Scientist: The target is Vco32, with this sequence: MITWPCLLKLDGDDELVYLASSEQLNAECQALIWGQDDIVIDTQGHCFALRNGANNTLELDLLPQTLSVQQVTELIQKHEFAQAQRCIIKINFTSVQQAIEALAD

The starting nanobody is: QVQLVESGGGLVQAGGSLRLSCAASGSTSGIGLMGWYRQAPGKQRELVAAIYNNGVTAYGDFVKGRFTISRGNAKNTVYLQMNSLSVEDTAVYYCAAYKRRRGRGPDTYWGQGTQVTVSS

Folding the sequences together gives this model.
């Protein structure tokens, strides 16, 4: 069972999109070009693929991969600091949930 | 739309301390991260420190515990306390603010910078 908030990770670049709810996921995906390689990451690090469901709904298909807090931190580092010089950046998130919540509006 | 004003730079002897301030004004709604970058002559701009709205901090590895970023009582102000300064810290320090709006660019706002000069 997916837990919220989530991050949408767009394949091929460093963009992450904060998603507070399934309603926000639907709204954001109307404005985005998304594909089969994009993933949604929940507060436990569970990953989901996006699929069009019945009645113009989005469906989330659980993937076998689970991301650690370190892996989510690395995604956030790339997202936030892509334009920084190539120095090592230390961020001490203590959980995937804390990391995702740091990207809230 | 977002204006950033830095202050607190100047000349300091090695081993000394400085405190930089940055105040954001204008359309500050949606700022999720504020921080400091620096650029030394002949080098690329690099992250010094950043702070998220939830209080989590990020630091460049070169900081090694010498600098501390914090947020003022009003959440539109950040400070950089810089201790144990060395000549390698000489640079222009820039405040940055990151607005979190999906599909909008540019999402990053910069101040004009404040010079920090560390003499031996």

All structures and binding effects discussed here are computational predictions, not measurements.

Numbering each chain sequentially, what does the binder mutant N54Y/R102F do?

Colleague: It is predicted to impair binding severely. In the starting design, our first reference, Asn54 in CDR2 rests against the target's Ala102, while Arg102 in CDR3 grazes the target's Glu15 and Glu28. The mutant cannot be placed reliably, and neither change can be singled out.

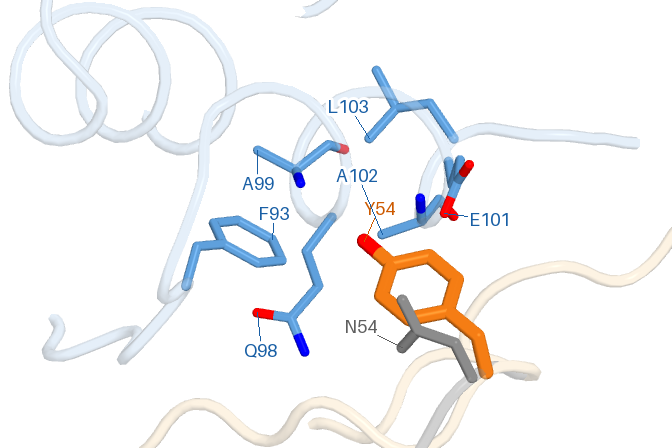
N54Y overlaid on the reference pose, with the old side chain gray, the new one orange and target residues, including Gln98 and Ala102, blue. Dashes in these pictures mark polar contacts in a single prediction; the text goes by what most predictions agree on, which may be fewer bonds.

Scientist: What about A58L/R102L?

Colleague: Predicted binding is again much weaker, with no dependable pose. Ala58 in CDR2 sits against the target's Ile91, where leucine may be too bulky, but losing the binder's Arg102 could also explain the result.

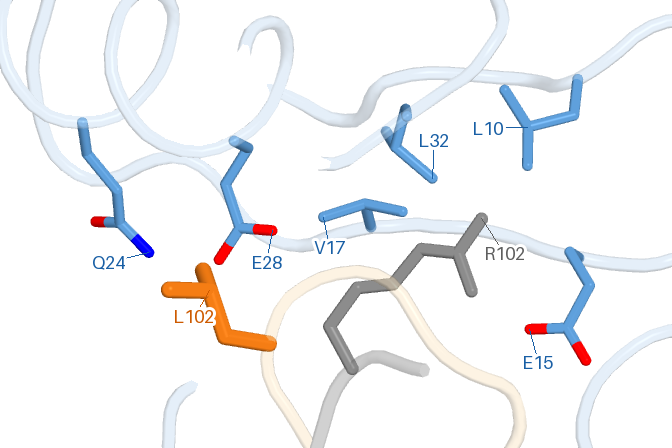
R102L overlaid on the reference pose, near target residues Glu15 and Glu28.

Scientist: How does G32P/R100A fare?

Colleague: This pair is expected to impair binding greatly, and its placement is uncertain. Gly32 in CDR1 has no stable contact, but Arg100 in CDR3 forms a salt bridge with the target's Glu80 and leans on its Leu103. Alanine cannot make that bridge, and proline might separately distort CDR1.

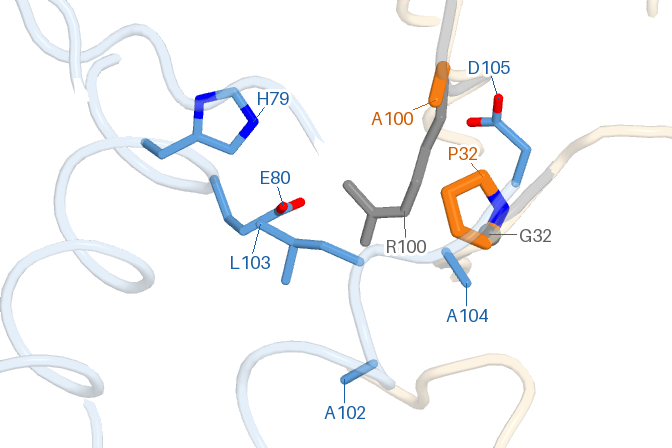
G32P/R100A overlaid on the reference pose, with target residues Glu80 and Leu103.

Scientist: And R100V alone?

Colleague: That is enough to impair predicted binding sharply. No clear pose emerges, but valine is short and uncharged, so the likely cost is the bridge to the target's Glu80.

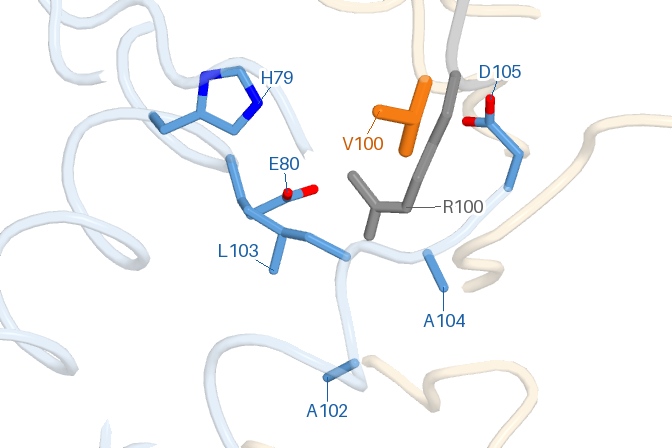
R100V overlaid on the reference pose, beside target residues Glu80 and Leu103.

Scientist: What happens with R102Y?

Colleague: Modelled binding suffers badly, leaving no trustworthy pose. The light contacts of the binder's Arg102 hardly explain so large an effect. Its positive charge may complement the target's Glu15 and Glu28, which would also fit the mutants carrying phenylalanine or leucine there.

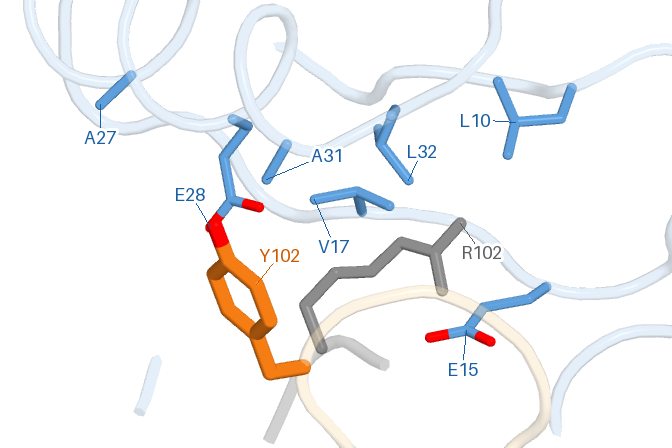
R102Y with target residues Glu15, Glu28 and Leu32.

Scientist: What does Y98K do?

Colleague: It is predicted to improve binding. Tyr98 in CDR3 only brushes the target's Glu80 and Phe81, whereas lysine forms a salt bridge with Glu80 and a hydrogen bond to its backbone. A flexible, positive side chain seems well suited to this acidic spot. The binder's Arg100 also gains contact with the target's Asp105. This mutant becomes the reference.

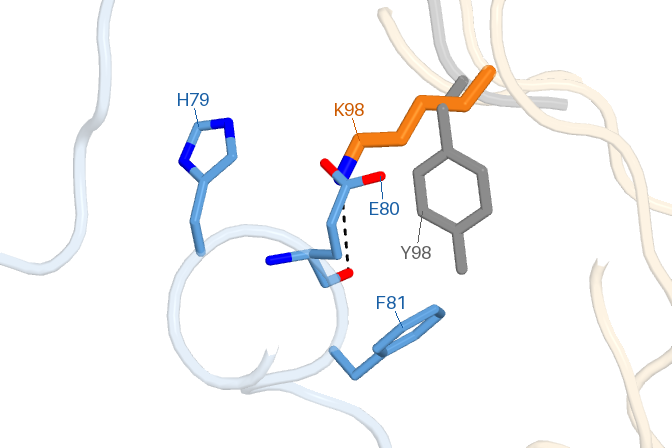
Y98K with target residues His79, Glu80 and Phe81.

Scientist: With Lys98 kept, how about L33G/A58E?

Colleague: A large loss of binding is predicted, without a settled pose. Leu33 in CDR1 and Ala58 both touch the target's Phe81, and Ala58 also meets its Ile91. Glycine removes a hydrophobic side chain and glutamate brings charge to a nonpolar patch, so either could be responsible.

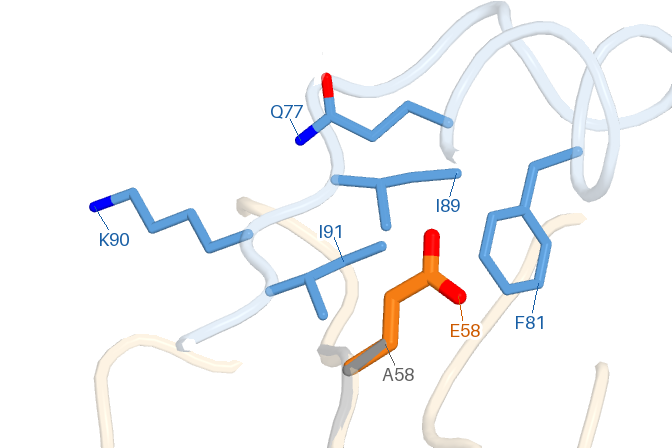
A58E overlaid on the reference pose, near target residues Phe81 and Ile91.

Scientist: And Y52N/K98S?

Colleague: Together they are predicted to impair binding heavily. Tyr52 in CDR2 hydrogen-bonds to the target's Glu80 and lies against its Phe93 and Ala102, while the binder's Lys98 also holds Glu80. The shorter replacements probably lack that reach, though there is no reliable pose to check.

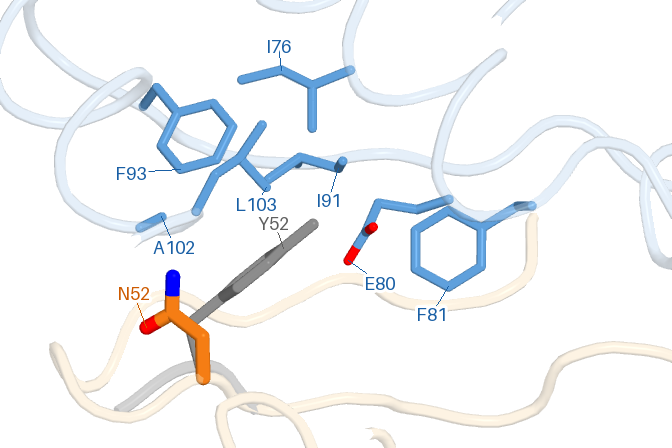
Y52N overlaid on the reference pose, among target residues Glu80, Phe93 and Ala102.

Scientist: What comes of V56L?

Colleague: Computed binding drops steeply. Val56 in CDR2 nestles against the target's Phe93 and Gln98. Leucine is also hydrophobic, yet gives no convincing placement, suggesting that valine's shorter shape, branched close to the backbone, matters here.

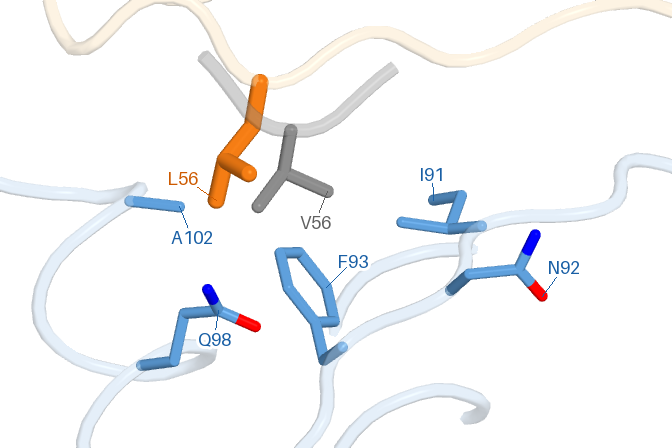
V56L with target residues Phe93 and Gln98.

Scientist: How does A58Q compare?

Colleague: It is expected to impair binding severely, and the pose is unresolved. The binder's Ala58 fits its methyl group against the target's Phe81 and Ile91. Limited room there would be consistent with the glutamine, glutamate and leucine mutants alike.

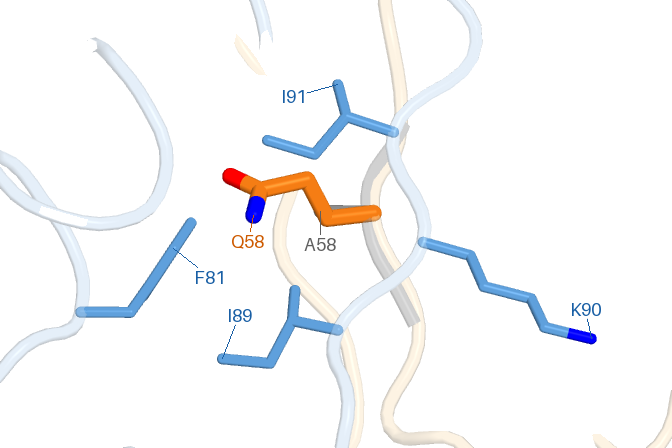
A58Q overlaid on the reference pose, beside target residues Phe81 and Ile91.

Scientist: What about G32I/R100W?

Colleague: Predicted binding is far weaker, with no credible pose. The binder's Gly32 only skims the target's Ala102, but Arg100 bridges to the target's Glu80, hydrogen-bonds to its Ala102 backbone and touches its Leu103 and Asp105. Tryptophan offers bulk without charge, although isoleucine may contribute to the loss.

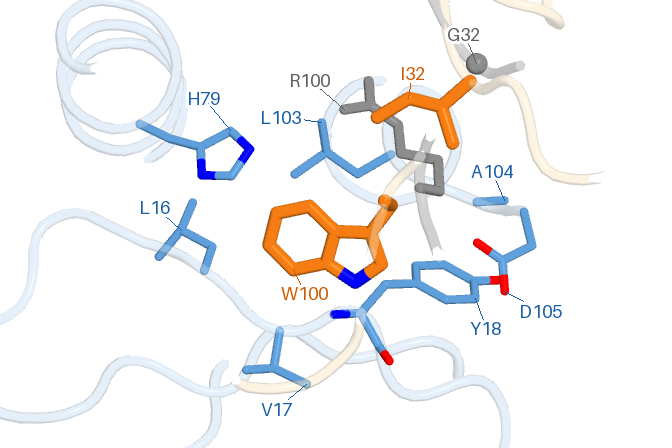
G32I/R100W with target residues His79, Leu103 and Asp105.

Scientist: And R100I?

Colleague: This too is predicted to impair binding greatly, leaving the placement unclear. As with valine, a hydrophobic side chain apparently cannot replace arginine's polar contacts with the target's Glu80 and Ala102.

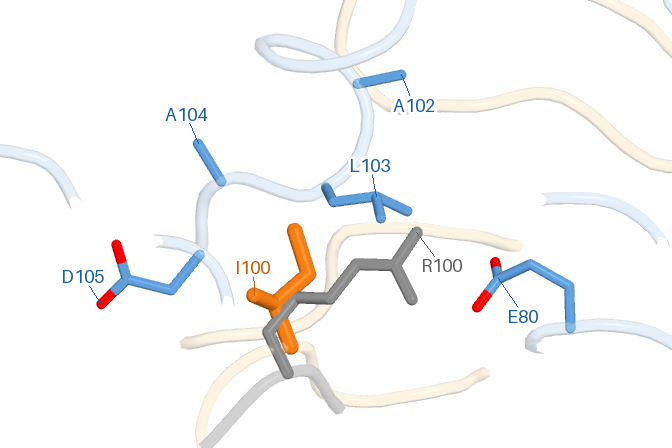
R100I overlaid on the reference pose, near target residues Glu80, Ala102 and Asp105.

Scientist: What does R100Y give?

Colleague: It impairs modelled binding, though less drastically. Tyrosine still touches the target's Leu103 and meets its Glu80, but with a hydrogen bond replacing the salt bridge, perhaps a partial substitute. The binder also loses the hydrogen bond from Tyr52 to Glu80 and a salt bridge from Arg102 to the target's Glu28.

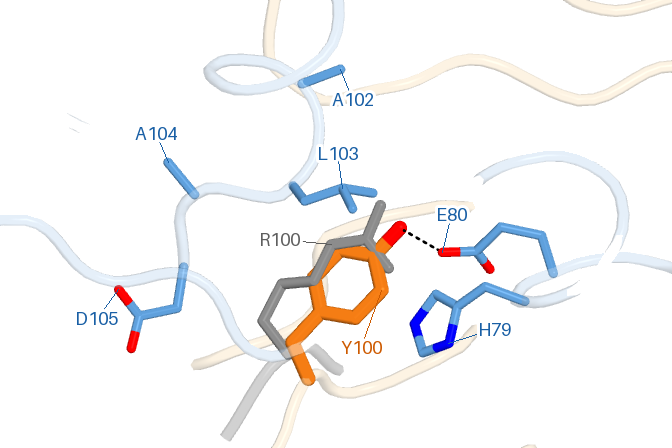
R100Y with target residues Glu80 and Leu103.

Scientist: How about Y52W/Y59A?

Colleague: Binding is predicted to improve, making this the new reference. Trp52 keeps tyrosine's contacts, including the hydrogen bond to the target's Glu80, and adds the target's Phe81 and Ile91. Binder position 59 in CDR2 hydrogen-bonds to the target's Lys90 backbone to backbone, which alanine preserves. Elsewhere, the binder's Leu33 gains contact with Glu80, and Arg100 loses its bond to the target's Ala102. The larger ring plausibly fills the hydrophobic patch better, but neither change is tested alone.

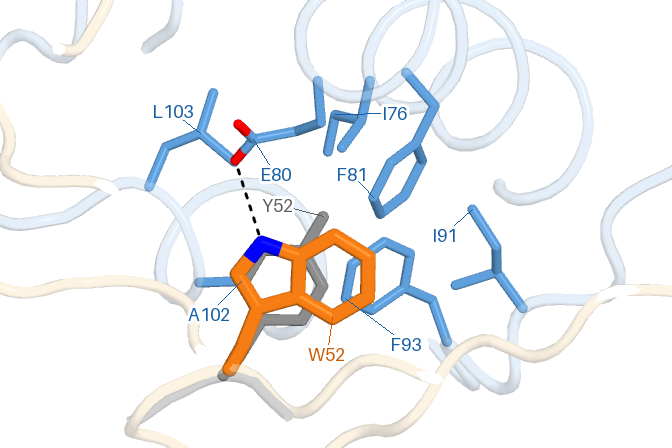
Y52W among target residues Glu80, Phe81, Ile91 and Phe93.

Scientist: On that background, what does L33H do?

Colleague: It is predicted to impair binding sharply. Like leucine, histidine touches the target's Glu80 and Phe81, and it even adds a hydrogen bond to Glu80. However, the binder's Lys98 and Arg100 both lose their bridges to Glu80, and Lys98 its backbone bond. Those losses seem to outweigh the gains, including a bridge from Arg102 to the target's Glu15.

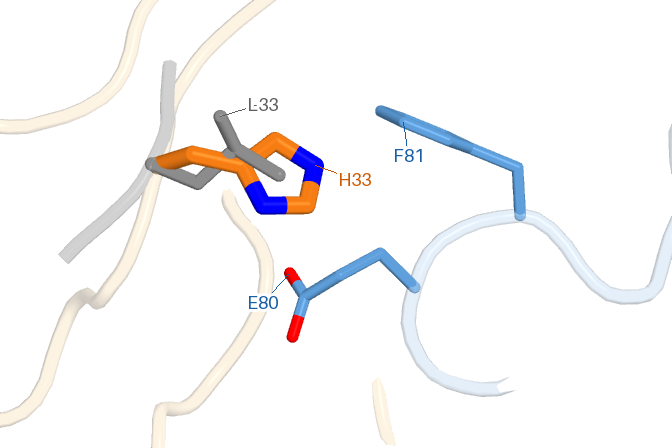
L33H with target residues Glu80 and Phe81.

Scientist: And V56H/T57M?

Colleague: Expected binding falls a long way, and no pose is well supported. Histidine may fit poorly where valine meets the target's Phe93 and Gln98, echoing V56L. Thr57 in CDR2 only grazes the target's Lys90, Ile91 and Asn92, but methionine could still play a part.

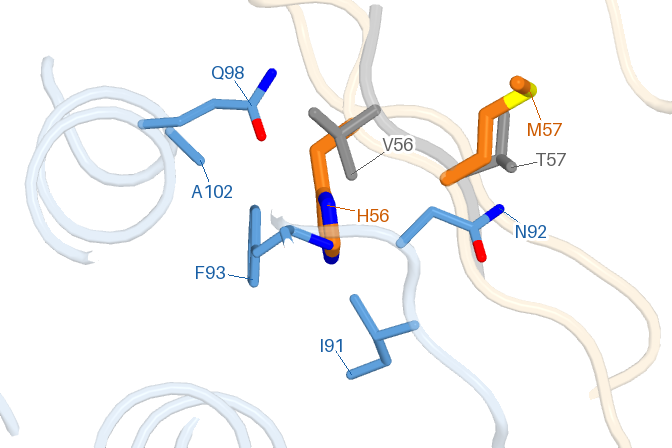
V56H/T57M overlaid on the reference pose, with target residues Asn92, Phe93 and Gln98.

Scientist: What happens with A59Y/R100Y?

Colleague: The pair strongly impairs predicted binding, and the pose shifts. The restored Tyr59 keeps the backbone bond to the target's Lys90, while Tyr100 again trades the salt bridge with the target's Glu80 for a hydrogen bond. That trade probably contributes, given R100Y alone.

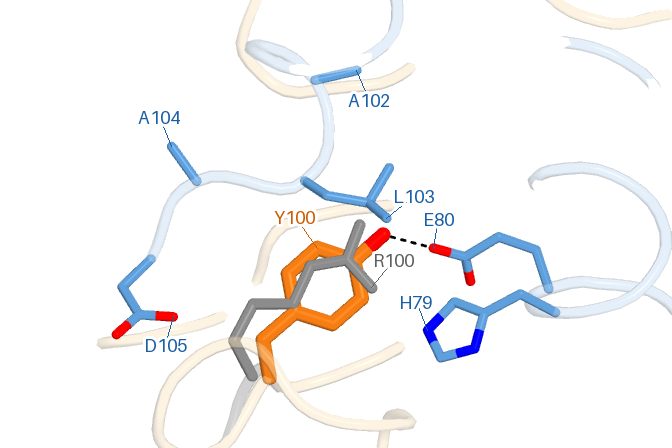
R100Y beside target residues Glu80, Leu103 and Asp105.

Scientist: How does K98R fare?

Colleague: Predicted binding is about the same, so Lys98 stays. Arginine keeps the salt bridge to the target's Glu80 but not the backbone bond. The binder's Gln44 gains a hydrogen bond to the target's Arg86, while Arg102 loses contact with the target's Glu28. Positive charge appears to be the main need at position 98.

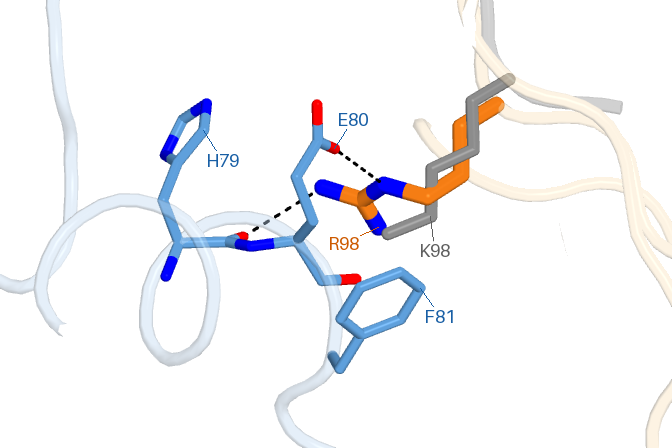
K98R with target residues His79, Glu80 and Phe81.

Scientist: And R104Y?

Colleague: It leaves modelled binding essentially unchanged, and the reference stands. Arg104 in CDR3 just reaches the target's Glu15, and tyrosine makes no lasting contact, suggesting a peripheral position. The binder's Arg102 again loses touch with the target's Glu28.

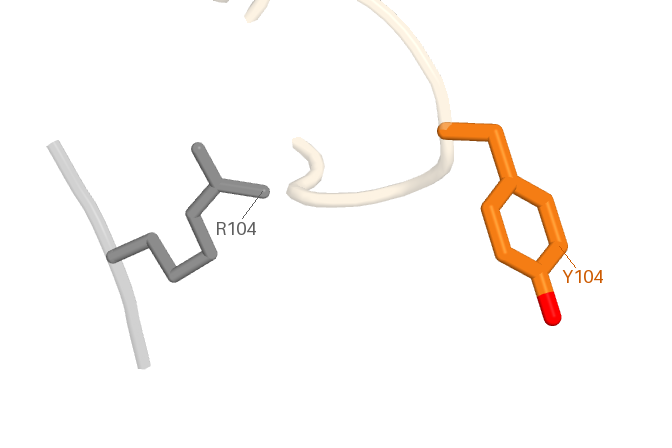
R104Y with the reference binder overlaid on the new pose, and no target residue near enough to draw.

Scientist: Which design is best overall?

Colleague: The one carrying Y52W/Y59A/Y98K. It is predicted to bind far better than the start, with moderate confidence in its interface. Its sequence is: QVQLVESGGGLVQAGGSLRLSCAASGSTSGIGLMGWYRQAPGKQRELVAAIWNNGVTAAGDFVKGRFTISRGNAKNTVYLQMNSLSVEDTAVYYCAAKKRRRGRGPDTYWGQGTQVTVSS

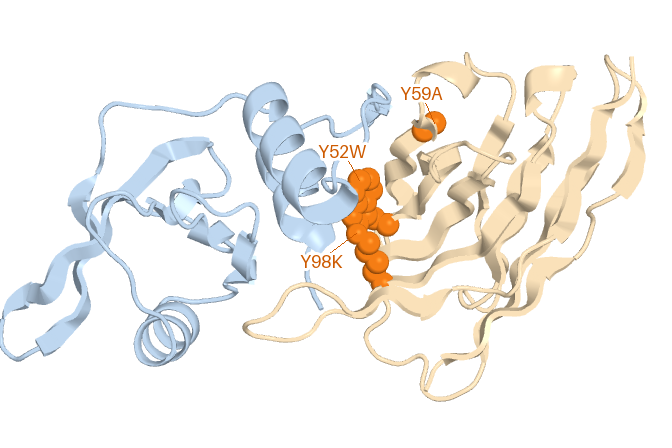
The whole final complex, with the target pale blue, the binder pale orange and the side chains changed by Y52W/Y59A/Y98K as orange spheres.

Scientist: So what does Vco32 want from a binder?

Colleague: The predictions favor positive charge around the target's Glu80, supplied by lysine or arginine at binder position 98 and arginine at 100. They also favor keeping the binder's Arg102 near the target's Glu15 and Glu28.

The target's hydrophobic patch of Phe81, Ile89, Ile91 and Phe93 is covered by the binder's Leu33, Leu47 and Ala50, a large hydrogen-bonding aromatic at 52, and compact Val56 and Ala58. Binder positions 59 and 61 add backbone hydrogen bonds to the target's Lys90 and Ile88.

The predictions argue against enlarging binder positions 56 or 58, removing the charge at 100 or 102, or adding a polar contact at 33 at the expense of the salt bridges to Glu80.